Student: What is the starting design, and how does it sit on its target?

Tutor: It is a 118-residue nanobody against a YbaY family lipoprotein from Nocardia wallacei. Every structure and binding effect here, however plausible, is computed rather than measured.

Student: These are the sequences I have.

Target: MTTSASAVVSGEIVFDASATPRSDATVRVTISDVGRADAAAVEVARLDLADVTVKPGETLRFEITVAAVDPRAHYQVRVHVDATGSGAVKSGDQVSVESIPVLTRGHPDRVRVRVREV

Starting nanobody: QVQLQESGGGLVQAGGSLRLSCAASGYTFLISSMGWYRQAPGKEREFVAAINIFDNTKYADSVKGRFTISRDNAKNTVYLQMNSLKPEDTAVYYCAARDSRNAGTYYWGQGTQVTVSS

Predicted structure:
Amino acid sequence: MTTSASAVVSGEIVFDASATPRSDATVRVTISDVGRADAAAVEVARLDLADVTVKPGETLRFEITVAAVDPRAHYQVRVHVDATGSGAVKSGDQVSVESIPVLTRGHPDRVRVRVREV
Amino acid sequence: QVQLQESGGGLVQAGGSLRLSCAASGYTFLISSMGWYRQAPGKEREFVAAINIFDNTKYADSVKGRFTISRDNAKNTVYLQMNSLKPEDTAVYYCAARDSRNAGTYYWGQGTQVTVSS
Repeated sequence: MTTSASAVVSGEIVFDASATPRSDATVRVTISDVGRADAAAVEVARLDLADVTVKPGETLRFEITVAAVDPRAHYQVRVHVDATGSGAVKSGDQVSVESIPVLTRGHPDRVRVRVREV
Repeated sequence: QVQLQESGGGLVQAGGSLRLSCAASGYTFLISSMGWYRQAPGKEREFVAAINIFDNTKYADSVKGRFTISRDNAKNTVYLQMNSLKPEDTAVYYCAARDSRNAGTYYWGQGTQVTVSS
């Protein structure tokens, strides 16, 4: 009980330098436990940051908290810049170019997440 | 689970100023962005200004340079300083908040009347 540890993942999202400028986007940050190869990823944290202006090549600071860190888990961060508000990835959105390992197994809690327009 | 209460509306002469306030209560950790919308008689509700939990701001073109949004994180309150008011600014002003886990979910206040006379 007293050993349940929370952790903060922080960093910057780097918008695609060649992206279409957007005056209104929602930036969605998720952390998932991607554990065993034969199991589906489990979302353990989410942040929807609304009312974001997307300027190509700019950065957006973020922080997101994982309430109970399992030191044996494999945590990854993903970012979706949602230009439509639908929640689904659509043409003109941006997505992280790779899932970034965080928090456990020697991985950092401060990261830089590059996104690219799809 | 989030309640929003606006205050500060009223009658003012053209060229005057008003400061609106919106205090959030309840589960305020669910809020990632707060802002203002307005609705004049016979018109659709329109966006005015927003500020997110990282202090990024967004303004409608019609108010840019005249209105300033700010927040006091300690009090879960946002303010709209409205300067150089015009009769066209007459409307009911609604405070709105965007849910931090689902930005498509809005929480609304009941509105406060702003009337700008010639």

Tutor: Numbering runs sequentially along each chain, with no antibody scheme. The nanobody lies along a target strand, from Arg46 to Asp51. In CDR3, the backbones of Ser100 and Ala103 hydrogen-bond to target Asp48, and that of Arg101 to target Arg46. In CDR1, Ser32 bonds to the backbone of target Asp48 and Ser33 to target Asp51. Binder Lys58 and Arg98 form salt bridges with that same Asp51, and Lys58 also pairs with target Asp24. In CDR2, Phe54 rests on target Leu49, Arg61 and Phe62. This design is our first reference.

Student: Do the binder mutations Phe54Tyr/Asn56Met/Gly104Lys help or hurt?

Tutor: They help predicted binding greatly. Tyr54 stays against target Leu49 and Arg61, trades Phe62 for Leu60, and adds a hydrogen bond to the Arg61 backbone. Asn56 only grazes target Leu60, whereas the longer, nonpolar Met56 lies on target Val52 and Thr53. Gly104 has no lasting contact, but Lys104 rests on target Ser86 and bonds to its backbone. Nearby, binder Ser32 gains a bond to the target Ala50 backbone, and binder Asn52 shifts from Leu49 to Asp51. No single mutation can take the credit, and all three enter the reference.

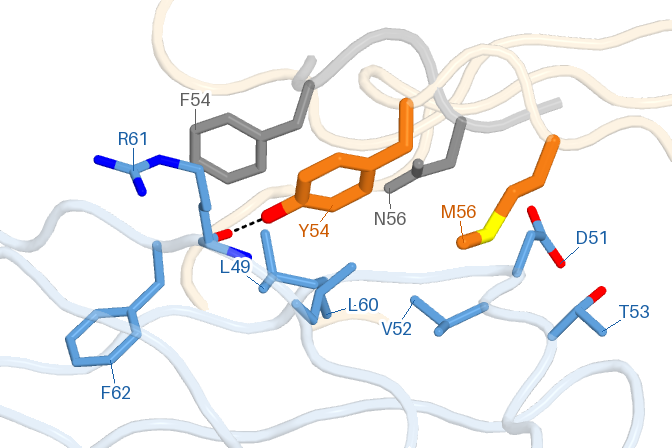
Phe54Tyr and Asn56Met near target Leu49, Val52, Thr53, Leu60 and Arg61, with old side chains gray, new ones orange and target residues blue. These views use one predicted model apiece and draw its polar contacts as dashes; the text follows the consensus of the predictions, so the two can differ.

Student: Is the Ser100Phe variant worth pursuing for binding?

Tutor: No, it is predicted to bind far worse. Ser100 pairs backbone to backbone with target Asp48, and with phenylalanine the complex has no reliable placement. A large ring may not fit where the chains run so close.

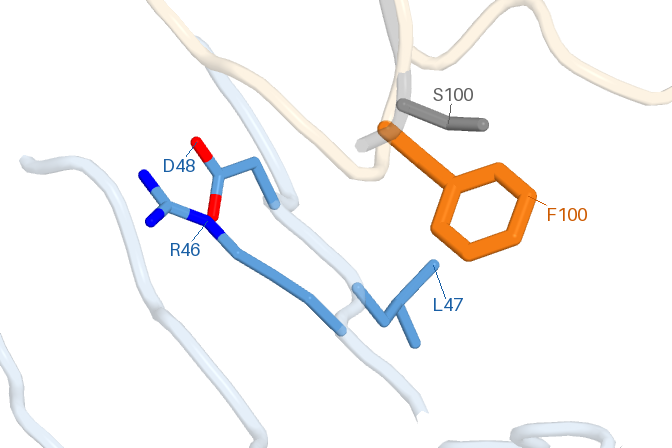
Ser100Phe overlaid on the reference pose, beside target Arg46, Leu47 and Asp48.

Student: Suppose Ser32Asp were present. Would this nanobody become a poorer binder?

Tutor: Yes, a much poorer one in the prediction. Ser32 bonds to the backbone of target Asp48 and Ala50, while the variant finds no convincing fit. Aspartate cannot donate a bond as a hydroxyl does, and it would bring negative charge toward an acidic strand.

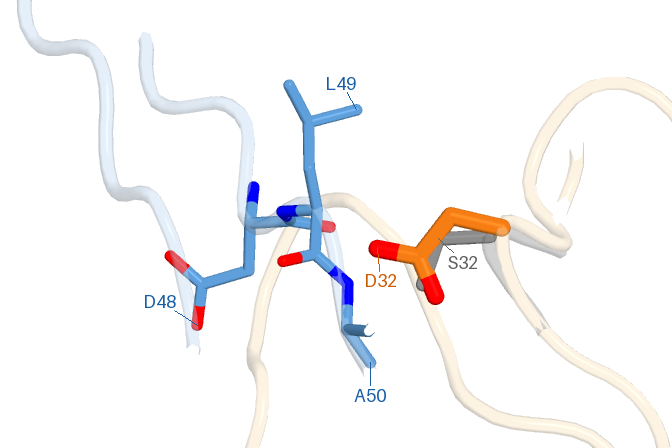
Ser32Asp overlaid on the reference pose, beside target Asp48, Leu49 and Ala50.

Student: How would you tag the Ser32Lys variant: better, worse or tie?

Tutor: Predicted worse, by a wide margin, and its pose is uncertain. Since both charges fail, repulsion cannot be the whole story. The spot against the target backbone probably needs a small, neutral side chain.

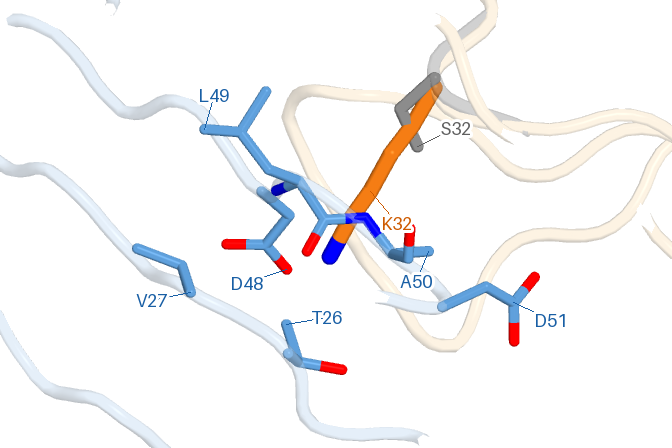
Ser32Lys overlaid on the reference pose, near target Thr26, Val27 and Asp48 through Asp51.

Student: Does Arg101Gln help or hurt?

Tutor: It hurts modelled binding badly, leaving no dependable pose. Arg101 bonds to target Arg46 through its own backbone, which glutamine could also do, so the contacts don't explain the loss.

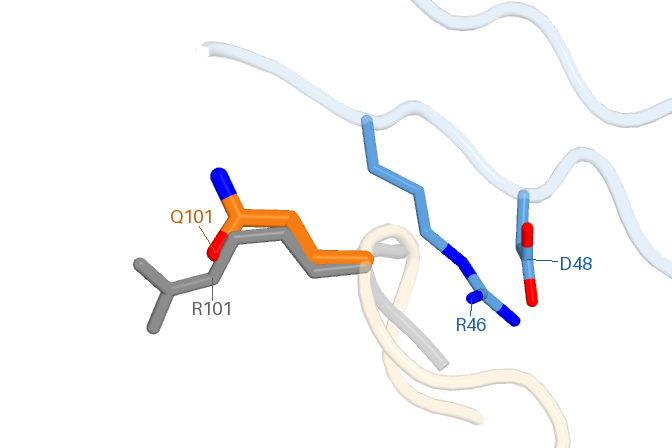
Arg101Gln overlaid on the reference pose, beside target Arg46 and Asp48.

Student: Is Tyr54Asn worth pursuing?

Tutor: Not for binding, which is predicted to be about unchanged. Asn54 no longer lies against target Leu49 and Arg61, but it keeps the Leu60 contact and the bond to the Arg61 backbone. Meanwhile, binder Ile53 takes up Leu49. The ring seems dispensable when these contacts are covered. The reference keeps Tyr54.

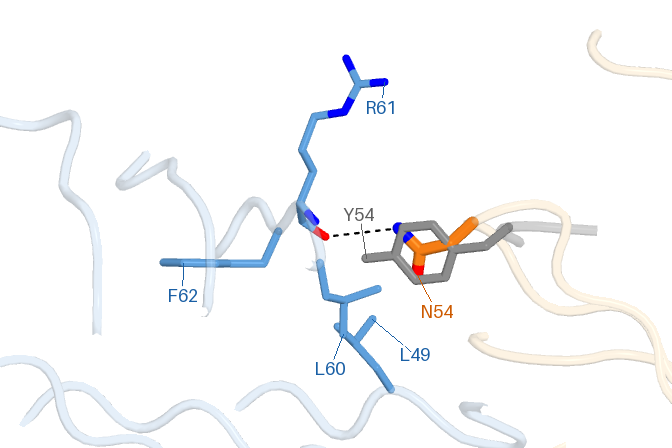
Tyr54Asn beside target Leu49, Leu60, Arg61 and Phe62.

Student: With Ser32Glu/Ser33Ile/Asp99Glu, would it be a poorer binder?

Tutor: Yes, far poorer as computed, with no trustworthy arrangement. Ser32 grows and gains a charge. Ser33, which sits against target Ala50 and bonds to Asp51, loses its hydroxyl. Asp99 only brushes target Asp48. The serines are the likelier culprits, but the effects cannot be separated.

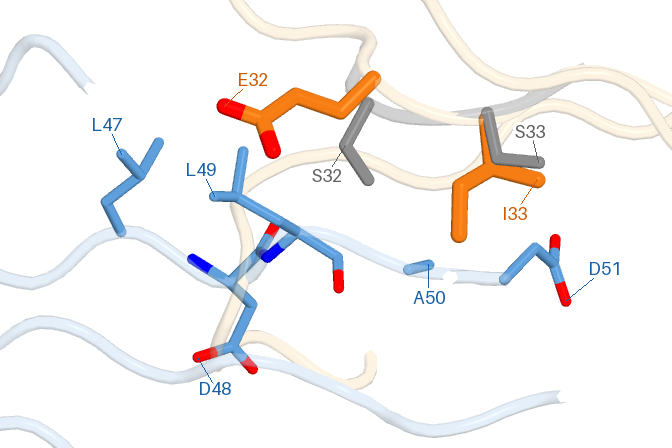
Ser33Ile and Ser32Glu overlaid on the reference pose, along target Leu47 through Asp51.

Student: Better, worse or tie for Leu30Ser/Asp99Ser?

Tutor: Better, according to the prediction. Position 30 in CDR1 makes no sustained target contact before or after, and position 99 in CDR3 just skims target Asp48 either way. Removing a negative charge near that aspartate might help, but the contacts show no cause and neither mutation is tested alone. Both join the reference.

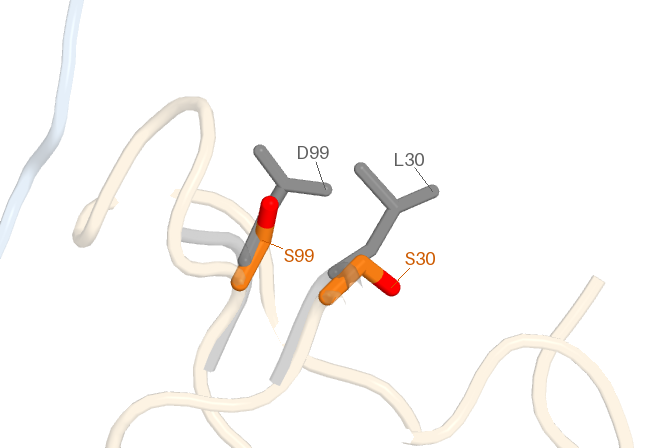
Asp99Ser and Leu30Ser, with no target residue close enough to draw.

Student: Does Ser32Leu/Ser99Leu/Arg101Lys help or hurt?

Tutor: It hurts predicted binding severely, and the binder cannot be placed with confidence. Leucine puts nonpolar bulk where Ser32 bonds to the target backbone, and also enlarges the marginal position 99. Lysine keeps the charge of Arg101, but this combination cannot tell us whether it is an adequate substitute.

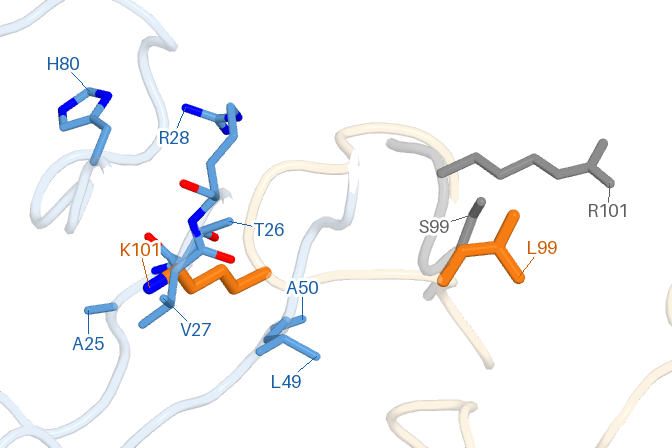
Arg101Lys and Ser99Leu overlaid on the reference pose, near target Ala25 through Arg28, Leu49, Ala50 and His80.

Student: Is Ser32Phe/Asn52Trp/Ser99Thr worth pursuing?

Tutor: No, it is expected to bind much worse, and no clear pose emerges. In the reference, binder Asn52 bonds to the backbone of target Ala50 and Asp51, close to where Ser32 binds. Two large rings would plausibly crowd that polar network. The milder change at 99 cannot be judged separately.

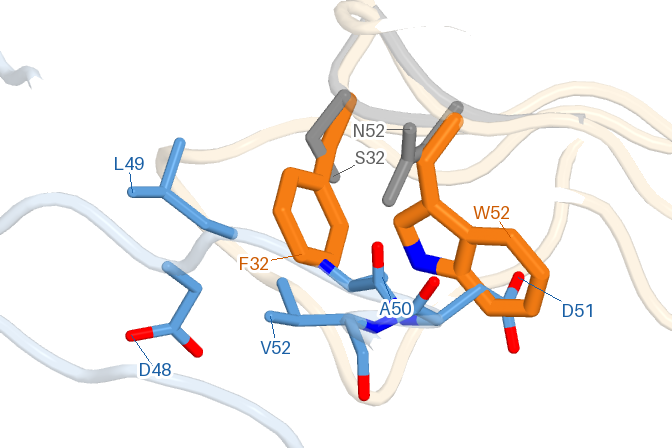
Ser32Phe and Asn52Trp overlaid on the reference pose, along target Asp48 through Val52.

Student: Suppose Arg101Trp were present. Would binding be poorer?

Tutor: Yes, far poorer in the model, with the placement unresolved. Neither polar glutamine nor aromatic tryptophan replaces this arginine. Its charge may suit the acidic site, or it may shape the loop that bonds to target Arg46, but both ideas are inferences.

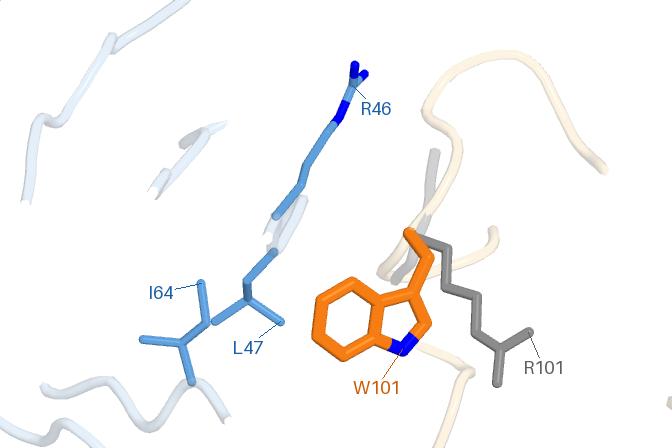
Arg101Trp overlaid on the reference pose, near target Arg46, Leu47 and Ile64.

Student: Which tag does Phe29Ser get: better, worse or tie?

Tutor: Better for predicted binding, so it enters the reference. Neither residue at this CDR1 position keeps contact with the target, so the contacts offer no explanation. Removing the ring may let the loop present Ser32 and Ser33 more favorably.

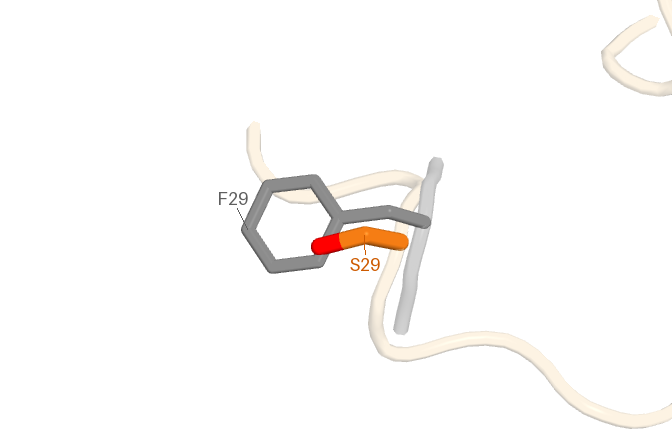
Phe29Ser, with no target residue near enough to draw.

Student: Does Ser100Thr help or hurt?

Tutor: Neither, as predicted binding is about the same. Threonine preserves the backbone pairing with target Asp48 and adds a contact with Leu47. There seems to be room for a methyl group, though not for phenylalanine's ring. An extra contact need not bring a gain, and Ser100 stays.

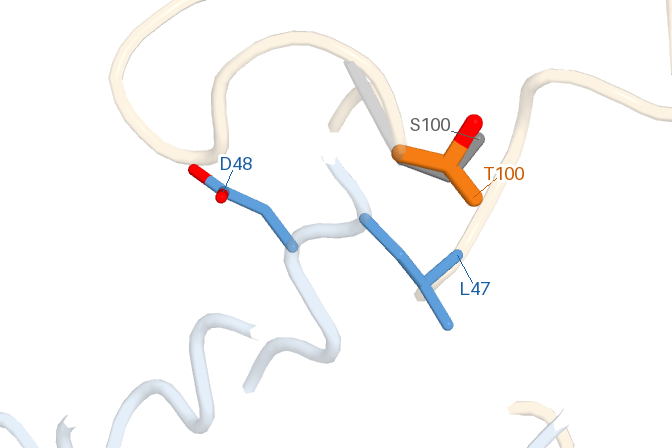
Ser100Thr beside target Leu47 and Asp48.

Student: Is Arg101Asp/Asn102His worth pursuing?

Tutor: No, computed binding is far worse and the docking is uncertain. Asn102 only grazes target Arg46 and Asp48, while the change at 101 reverses a charge near Asp48. That fits the earlier losses on replacing Arg101, although histidine may contribute.

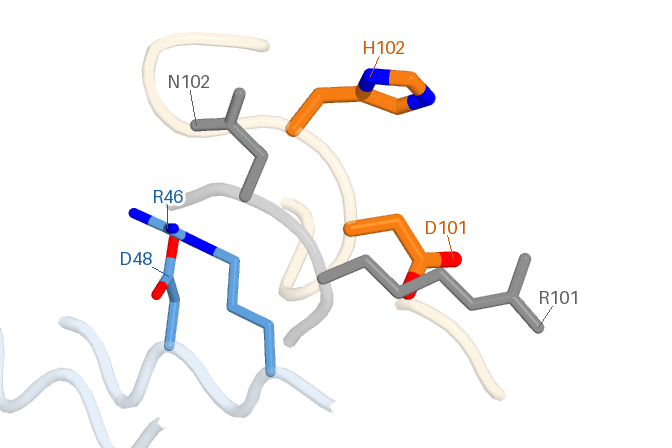
Arg101Asp and Asn102His beside target Arg46 and Asp48.

Student: Would Arg98Tyr make it a poorer binder?

Tutor: Yes, it is predicted to be much poorer, with no credible pose. Arg98 lies against target Ala50 and forms a salt bridge with Asp51. Tyrosine can offer surface contact but no positive charge, so losing the bridge is a likely cause.

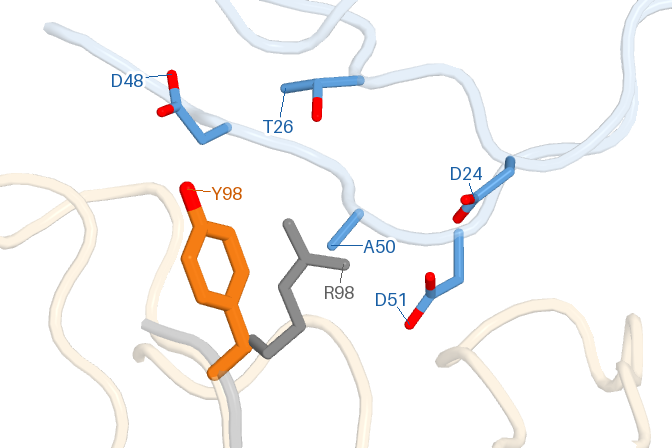
Arg98Tyr overlaid on the reference pose, near target Asp24, Thr26, Asp48, Ala50 and Asp51.

Student: Can you tag Ala50Arg/Arg101Gly as better, worse or tie?

Tutor: Far worse in the prediction, without a settled pose. The binder's Ala50, in CDR2, makes only slight contact with target Asp51. An arginine there could pair with the acid, but could also crowd Lys58 and Arg98. Glycine removes the Arg101 side chain and may loosen CDR3, so the effect at 50 remains unknown.

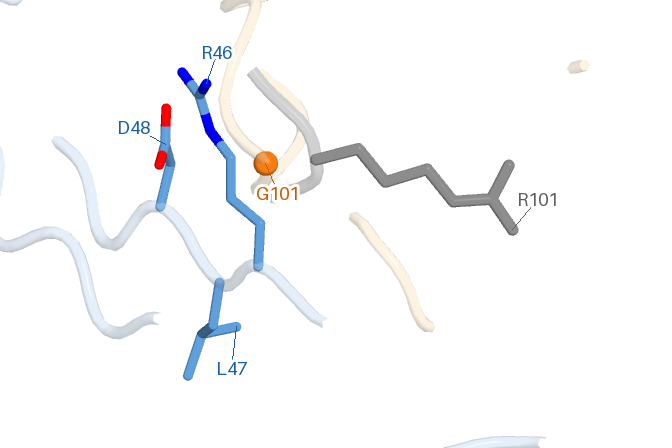
Arg101Gly overlaid on the reference pose, beside target Arg46, Leu47 and Asp48.

Student: Does Asn52Lys/Ala103Tyr/Lys104Leu help or hurt?

Tutor: It hurts heavily as modelled, and the binding mode is unclear. Lysine replaces the short amide that bonds to the target backbone at Ala50 and Asp51. Tyrosine adds bulk where Ala103 nestles against target Thr26 and Asp48. Leucine removes the amine from the residue that bonds to target Ser86. Any of these could be responsible.

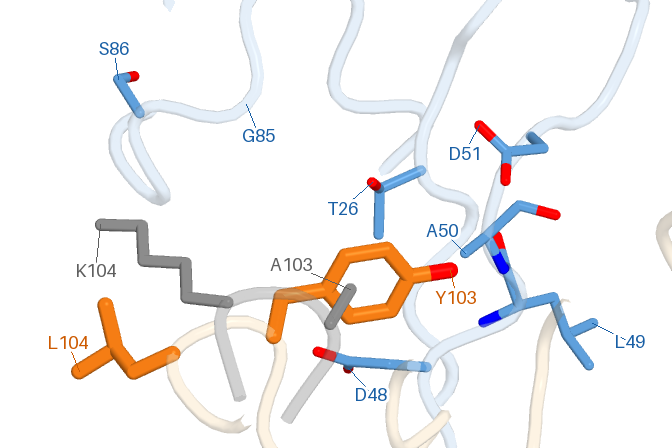
Ala103Tyr and Lys104Leu overlaid on the reference pose, near target Thr26, Asp48 through Asp51, Gly85 and Ser86.

Student: Is Tyr54Leu/Asn102Arg worth pursuing?

Tutor: No, it is predicted to bind far worse, and its position on the target is doubtful. Tyrosine and asparagine at 54 both bond to the target Arg61 backbone, which a leucine side chain cannot do. However, Arg102 would also put a long, positive side chain near target Arg46, so the blame is unresolved.

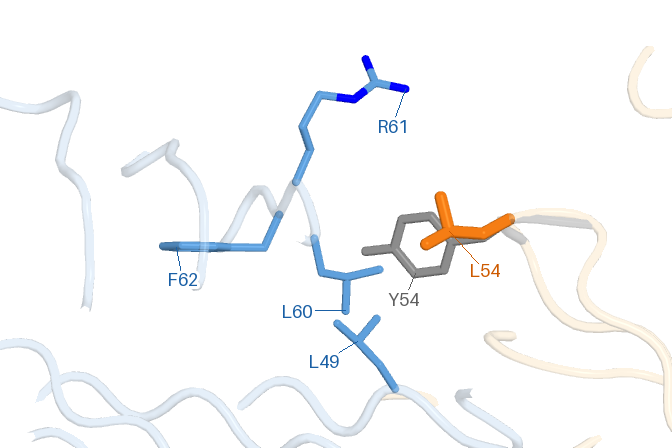
Tyr54Leu overlaid on the reference pose, beside target Leu49, Leu60, Arg61 and Phe62.

Student: Which design is best overall?

Tutor: The one carrying Phe29Ser/Leu30Ser/Phe54Tyr/Asn56Met/Asp99Ser/Gly104Lys. It is predicted to bind far better than the start, with a confidently modelled interface.

Final nanobody: QVQLQESGGGLVQAGGSLRLSCAASGYTSSISSMGWYRQAPGKEREFVAAINIYDMTKYADSVKGRFTISRDNAKNTVYLQMNSLKPEDTAVYYCAARSSRNAKTYYWGQGTQVTVSS

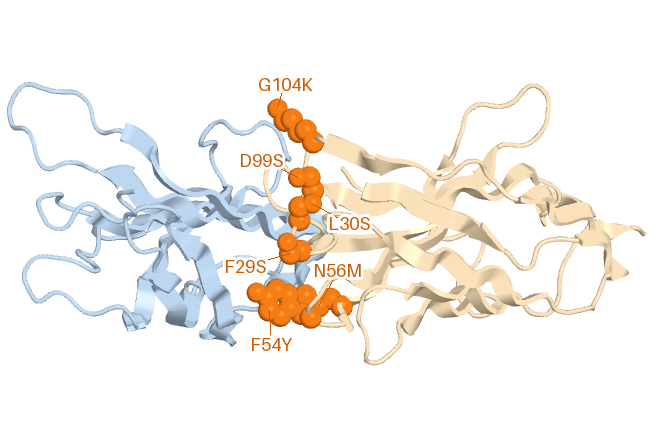
The whole final complex, with the target pale blue, the binder pale orange and side chains that differ from the start as orange spheres.

Student: So what does this target want from a binder?

Tutor: The predictions favor close hydrogen bonding along the target strand from Arg46 to Asp51. That means serine at binder position 32, serine or threonine at 100, and arginine at 101. Ser33, Asn52 and Ala103 also line the strand and look best kept small, though they change only in combinations. Positive Arg98 and Lys58 meet target Asp51, with Lys58 also reaching Asp24.

At the edges, the predictions favor tyrosine or asparagine at 54 to bond to the target Arg61 backbone. Met56 on target Val52 and Thr53 and Lys104 at target Ser86 belong to the largest gain, without individual credit. Serine is favored at 29, and jointly at 30 and 99, despite little or no contact. They argue against bulk or charge at 32, a large ring at 100, and giving up either Arg98 or Arg101.